# Reading the interface between a minibinder and LptC

A tryptophan lies on a strand of the target, the LPS export ABC transporter periplasmic protein LptC from Chlorobiaceae. A 63-residue minibinder is modelled with a strand alongside that one and a helix across the neighboring sheet. Every structure and binding effect here is computed, and none has been measured.

Target: MLSGCGNPVKERRSPETGFIGLDHPVQESWKVRIALTENGVRRGVIEAGHGAEYRKNKSSEHHLDQGVRVDLFDINGHTTTTISAGKAVVHDNQDIEAEGNVIITSEGSTVIKTEYVKRTAKDKMIRSERFVTITRPGETIRGEGFETDQALRRYRIFRGSGESFIKQ

Starting binder: MDPDPDDDELDLDRLIAAIIRALKALLKSKHPPENVTIEIHLDNGHPIAAIRSDGGYKIVRVP

Backbone model:
Amino acid sequence: MLSGCGNPVKERRSPETGFIGLDHPVQESWKVRIALTENGVRRGVIEAGHGAEYRKNKSSEHHLDQGVRVDLFDINGHTTTTISAGKAVVHDNQDIEAEGNVIITSEGSTVIKTEYVKRTAKDKMIRSERFVTITRPGETIRGEGFETDQALRRYRIFRGSGESFIKQ
Amino acid sequence: MDPDPDDDELDLDRLIAAIIRALKALLKSKHPPENVTIEIHLDNGHPIAAIRSDGGYKIVRVP
């Protein structure tokens, strides 16, 4: 069921722009796995069911969907962060958006659950304005938005409820 | 500048840049590949991407 579904029926000459904006990729791929190695050490693995590049004016968007998983590793090869989402968009300016049942886990048993996040390359912060649950051993924090550093060590919860035992 | 003890943390900016460049290298194939594996090697400022798919194997520079 679509919110706002009553808007698009005027001339029926062409659909609304959002209607076919995803039908013109300059490249598509399926069952995509990207493994990143730095100095012989695996640092990341990204997997997606489908990927597509779209050209938007002078830039590109790289859409990954049909399930997205990211695993990040430290220099010793141990997993430090995992991320899952329904889809993600990687922008040329290195901003990244993830959407659809976003779950971020980090070492220290921190779990962030929300429907949308954006990492801004300019300041390396991860933000959302959506409802969020952050769970750690012994605490659960909920809010209508959050921001955190990319190491998930310092949180700011907007319109939050519950107890915060953020040590740092 | 003096690094702190956590300077060996993952450099996401560098990884994301490498991912973007590798994804753009797929575009140059003009082939809609399936079962795509991209191996990106980040060392010494000379990154290389090895792209494997149903249609073959390709090595590209990921500058």

Each candidate mutates the running best, initially the starting binder, and is compared with it.

## 1. Candidate L42H

What does L42H do in the binder's strand?

Prediction: The candidate is expected to be a weaker binder. L42 makes a backbone hydrogen bond with target T37 and rests against target E38. Polar histidine may suit that spot less well, but the model cannot place this candidate reliably.

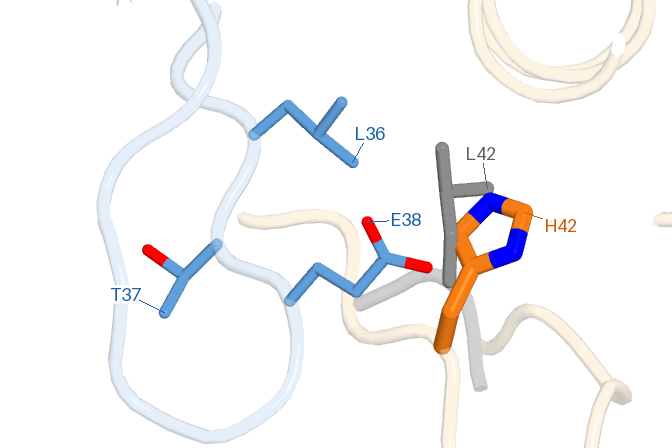
L42H near target L36, T37 and E38, with the old side chain gray, the new one orange and target residues blue. In every panel, a dashed line is a polar contact in that particular model; the description keeps to bonds found in a majority of the models.

## 2. Candidate I16L, E39M

How do I16L in the helix and E39M in the strand fare together?

Prediction: The pair is strongly disfavored by the calculation. I16 nestles against target Q94, I96 and R119, whereas E39 only grazes the target. Altered branching at position 16 could spoil the fit, but no dependable pose emerges and neither mutation is tested alone.

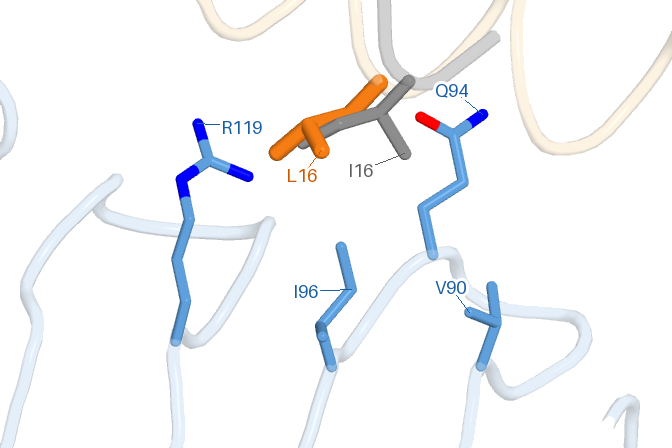
I16L near target V90, Q94, I96 and R119.

## 3. Candidate N35K

What follows from N35K, in the loop before the binder's strand?

Prediction: Lysine is predicted to impair binding. N35 makes a backbone hydrogen bond with target W30. A positive charge near target K31 might be unwelcome, though the new pose is too uncertain to tell.

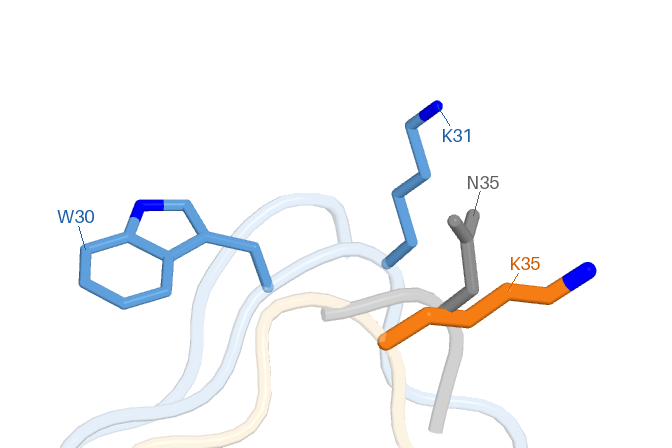
N35K near target W30 and K31.

## 4. Candidate L27H, G55K

What happens with L27H at the helix's end and G55K in a loop?

Prediction: The candidate is predicted to bind far better and becomes the running best. L27 lies against target Q27 and E53, with a backbone hydrogen bond to Q27; histidine merely brushes Q27. Position 55 has no lasting contact either way. Binder L26 gains packing against target Q27, and binder P32 against target E28. Histidine may suit these polar surroundings, but the contacts hardly explain so large a gain, and neither mutation can be credited alone.

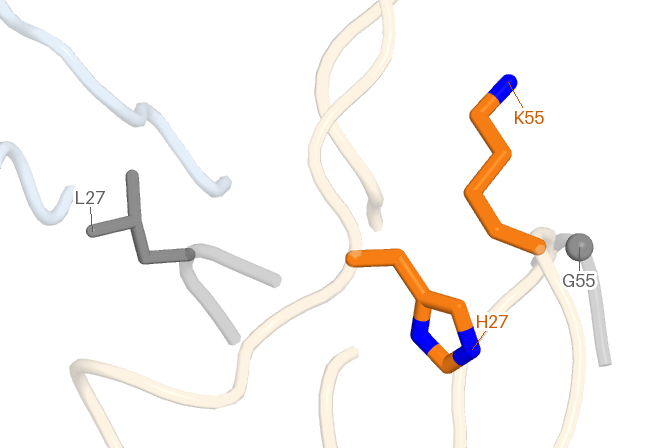
L27H and G55K, with the old binder laid onto the new pose and no target residue close enough to draw.

## 5. Candidate D13Y, N35Y

What about two tyrosines, D13Y in the helix and N35Y in the loop?

Prediction: They are predicted to diminish binding sharply. D13 forms salt bridges with target R119 and K124, which uncharged tyrosine cannot replace. N35 bonds to the backbone of target W30. The lost charge is a plausible cause, but the mutations come together and yield no trustworthy pose.

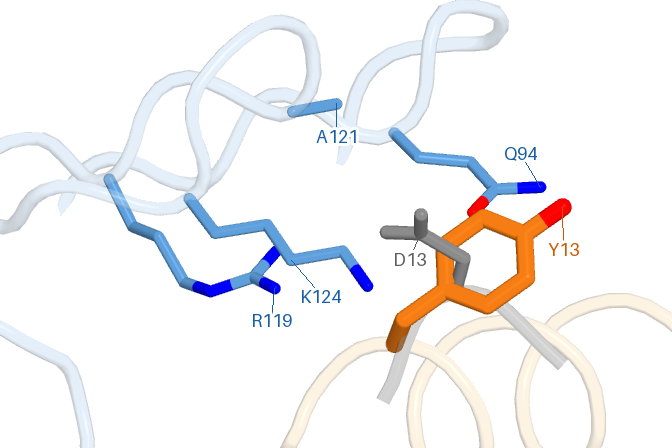
D13Y near target Q94, R119 and K124.

## 6. Candidate H27F

How does H27F fare at the end of the helix?

Prediction: A much weaker binder is expected. Where histidine skims target Q27, phenylalanine presses against target Q27, E28, A52, E53 and H62. Meanwhile binder L26 loses its hold on target Q27, and binder P33 on target S29. The nonpolar ring may gain its contacts at its neighbors' expense.

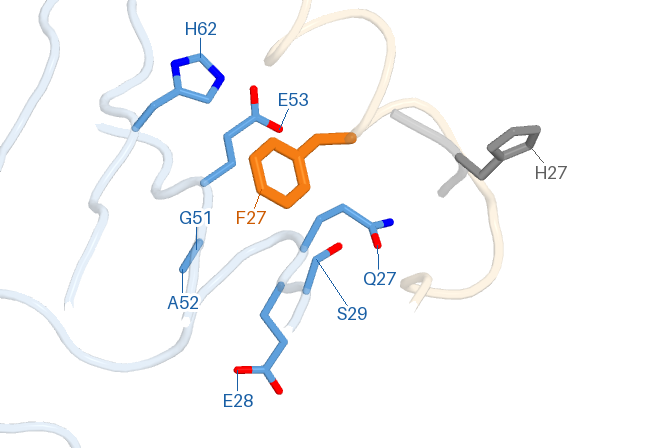
H27F near target Q27, E28, E53 and H62, with the old binder laid onto the new pose.

## 7. Candidate L12I

Does L12I, early in the helix, matter?

Prediction: Binding is predicted to stay about the same. Both isomers lean on target Q150, suggesting that either branching pattern fits. Binder E39 gains a salt bridge with target R42, to no evident benefit. L12 stays.

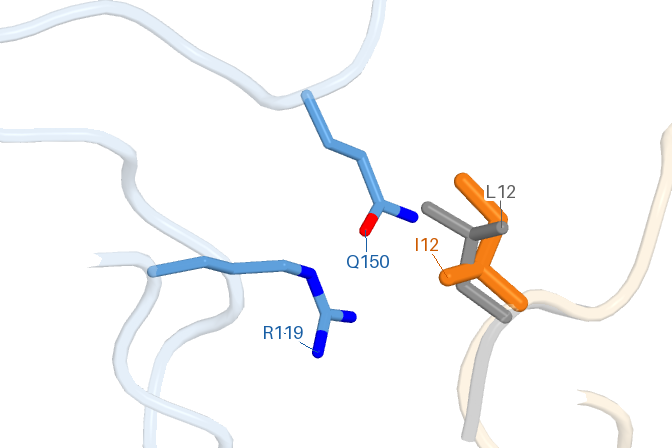
L12I near target R119 and Q150.

## 8. Candidate I19V

What does shortening a mid-helix side chain with I19V do?

Prediction: The calculation has no real preference. Isoleucine touches target I34 and L36, while valine touches I34 and I46. Both seem to serve this hydrophobic patch, and I19 is kept.

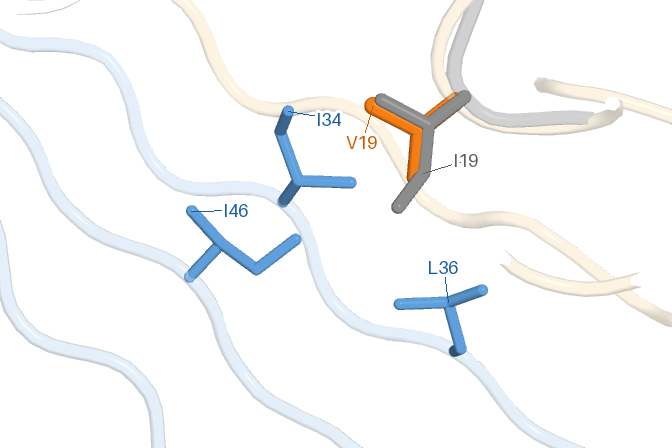
I19V near target I34, L36 and I46.

## 9. Candidate I19V, T37V

And if I19V comes with T37V in the strand?

Prediction: Little change in binding is expected. V19 now reaches target I34, L36 and I46. Binder position 37 hardly meets target R33 as threonine or valine, so its hydroxyl appears dispensable. Neither mutation is retained.

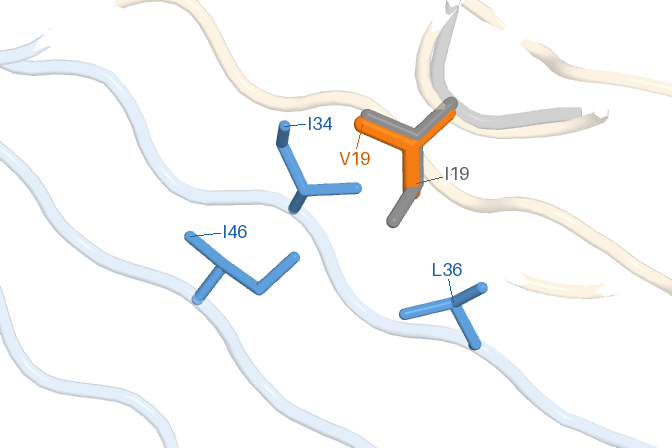
I19V near target I34, L36 and I46.

## 10. Candidate D13G, A17D

What if D13G and A17D shift an aspartate one turn along the helix?

Prediction: This candidate is predicted to bind far worse. Glycine gives up the salt bridges to target R119 and K124, and D17, like the alanine before it, only grazes target Q94. The charge probably needs its original position, although glycine may also loosen the helix and the mutations are not separated.

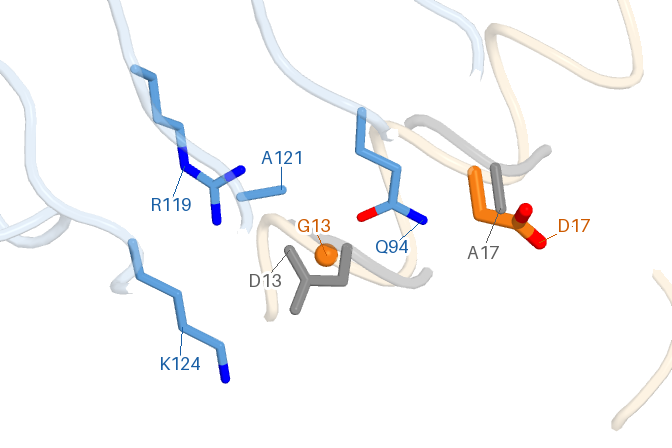
D13G and A17D near target Q94, R119 and K124.

## 11. Candidate I20A

How does the helix respond to I20A?

Prediction: Alanine is predicted to impair binding severely. I20 fits against target H62, V90, D92 and Q94, while alanine scarcely reaches H62. The small side chain likely leaves a gap that isoleucine fills.

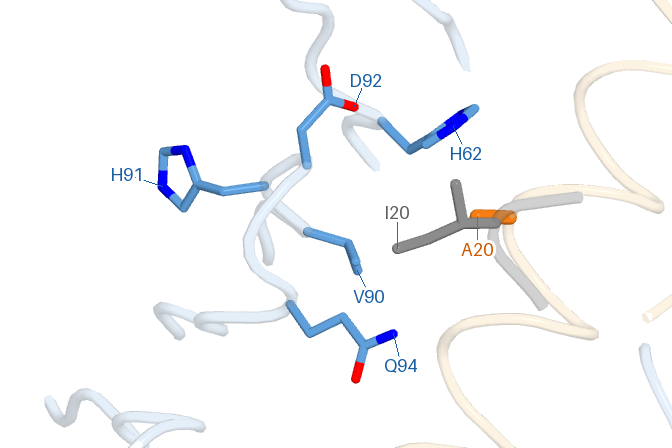
I20A near target H62, V90, D92 and Q94.

## 12. Candidate N35Q

What comes of lengthening a loop side chain with N35Q?

Prediction: The calculation heavily disfavors it. Glutamine lies against target K31, but the backbone hydrogen bond to target W30 disappears, as does binder E34's packing on that tryptophan. Asparagine may support the local shape of this version of the loop.

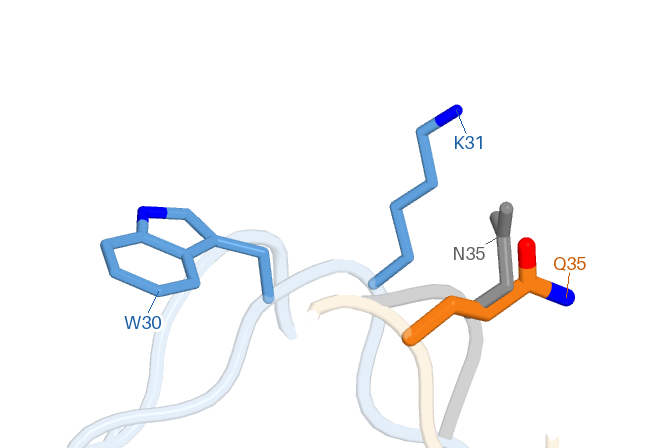
N35Q near target W30 and K31.

## 13. Candidate D8E, I38V

How do D8E in the opening loop and I38V in the strand fare?

Prediction: Together they are predicted to diminish binding greatly. E8 keeps aspartate's contacts with target R43 and I75. V38 keeps the backbone bonds to target R33 and A35 but loses touch with target I34, as does binder I19. Poorer cover of I34 is the likelier cause, though I38V is not tested alone.

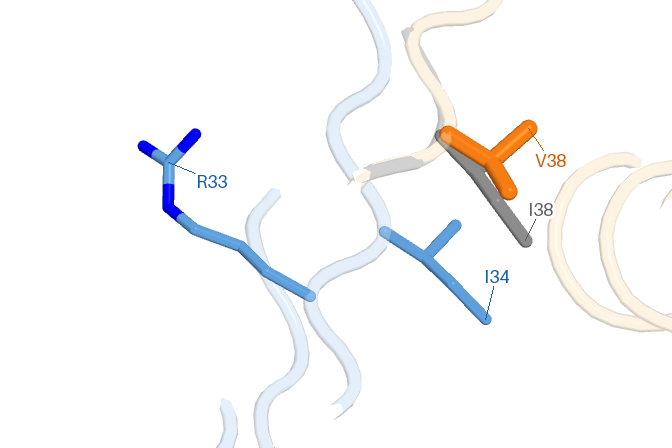
I38V near target R33 and I34.

## 14. Candidate P33Q

What does P33Q do in the loop after the helix?

Prediction: Glutamine is predicted to improve binding, making this the running best. Proline rests on target S29 and bonds to the backbone of target W30. Glutamine trades that packing for an added backbone hydrogen bond with target E28. Unlike proline it has a backbone NH, which may help extend the strand pairing. Binder D6 also gains a salt bridge with target R153, while binder L26 lets go of target Q27.

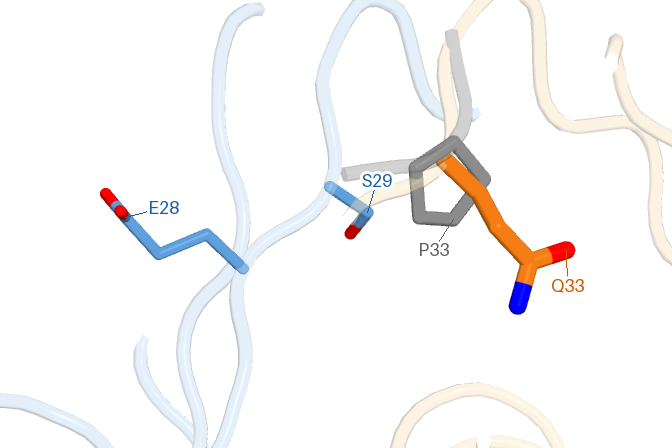
P33Q near target E28 and S29.

## 15. Candidate H27F

With Q33 in place, how does H27F fare?

Prediction: The candidate is predicted to bind worse. H27 now sits against target Q27, E28, A52 and E53 and hydrogen-bonds to target S29. Phenylalanine adds contact with target G51 and H62 but lacks that bond, and binder I20 loses contact with H62. Both tests suggest that a polar ring suits this site better.

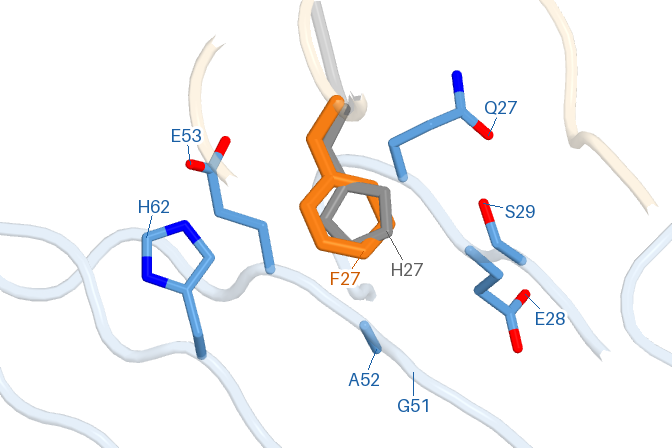
H27F near target Q27, S29, E53 and H62.

## 16. Candidate L15F, H31G

What results from L15F in the helix plus H31G in the following loop?

Prediction: No clear shift in binding is predicted. F15 keeps leucine's contact with target L36 and extends to target E38 and R43. Position 31 stays on the fringe of target Q27. There seems to be room for the ring, but neither mutation is adopted.

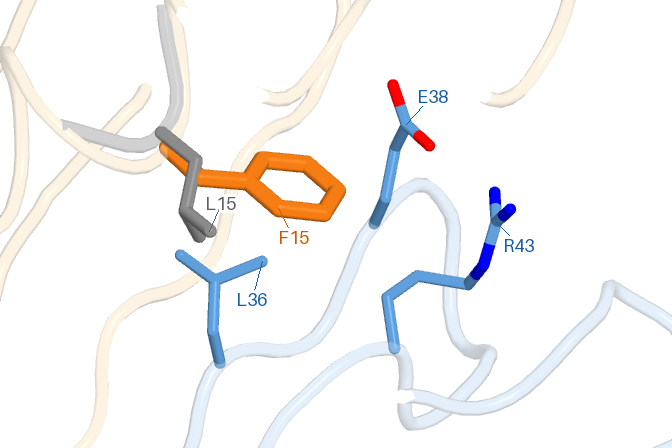
L15F near target L36, E38 and R43.

## 17. Candidate L10F, E34R

What do the loop mutations L10F and E34R bring?

Prediction: The candidate is expected to bind about as well as the running best. F10, like leucine, lies against target R43. R34 exchanges glutamate's salt bridge with target K31 for packing against target W30, which may compensate. Neither is carried forward.

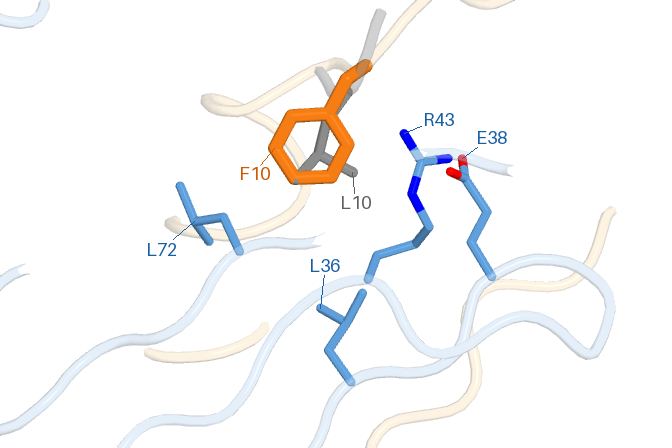
L10F near target L36, E38, R43 and L72.

## 18. Candidate K30R, N35Y

How does the loop after the helix take K30R with N35Y?

Prediction: The calculation rates the pair roughly neutral. R30 loses lysine's faint contact with target Q27, and Y35 gives up the backbone bond to target W30. Binder K28 gains a salt bridge with target E53. That bridge, or the backbone bonds of binder Q33, may offset the loss, so asparagine is not always required. Both mutations are dropped.

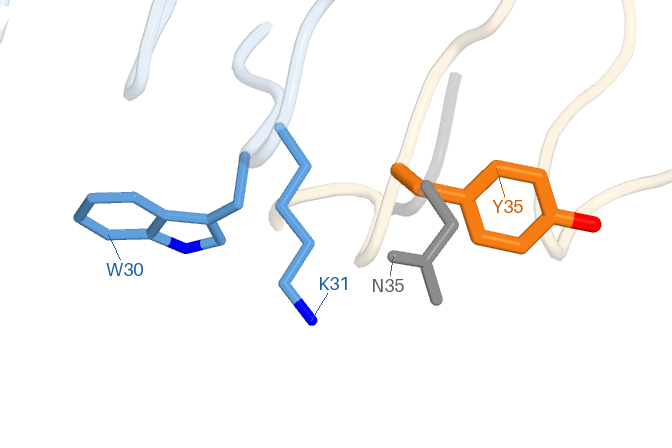
N35Y near target W30 and K31.

## 19. Candidate H41Q

Does H41Q in the strand make a difference?

Prediction: Binding is predicted to be essentially unchanged. Either side chain only skims target T37, so this position probably contributes little. H41 remains.

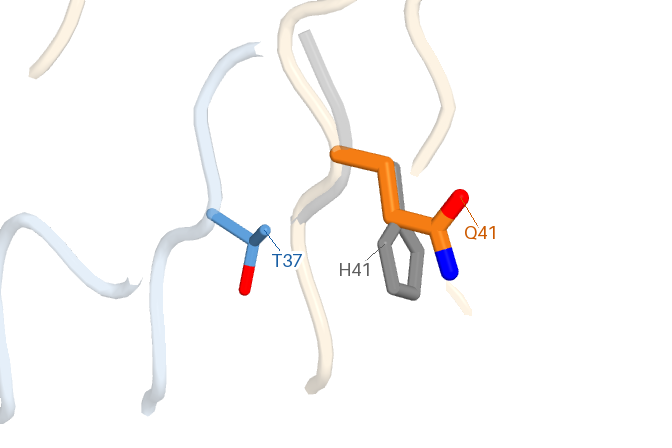
H41Q near target T37.

## The final design

The overall best is candidate 14, carrying L27H, G55K and P33Q. It has a confidently modelled interface and is predicted to bind far better than the starting binder.

Final binder: MDPDPDDDELDLDRLIAAIIRALKALHKSKHPQENVTIEIHLDNGHPIAAIRSDKGYKIVRVP

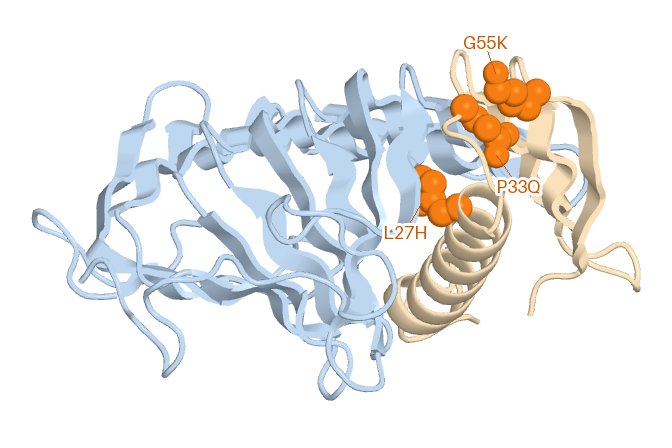
The whole final complex, with the target pale blue, the binder pale orange and side chains that differ from the start as orange spheres.

## What this target wants

The predictions favor a binder whose backbone pairs with the target from E28 to T37, through binder positions 33, 35, 36, 38, 40 and 42. Glutamine is preferred to proline at 33, and leucine to histidine at 42. Asparagine is the safest choice at 35, although tyrosine is tolerated alongside R30 and Q33.

They also favor hydrophobic side chains over the sheet. Binder L15, I19, L23, I38 and I40 cover the patch formed by target I34, L36 and I46, while binder I16 meets target I96 and binder I20 meets target V90. Position 19 accepts valine, but alanine at 20 is best avoided. I16L and I38V warrant caution, each being disfavored as part of a pair.

Around this core, the models support an acid at binder position 13 facing target R119 and K124, a lysine at 24 facing target D92, and histidine rather than phenylalanine at 27. Extra contact alone does not ensure better predicted binding.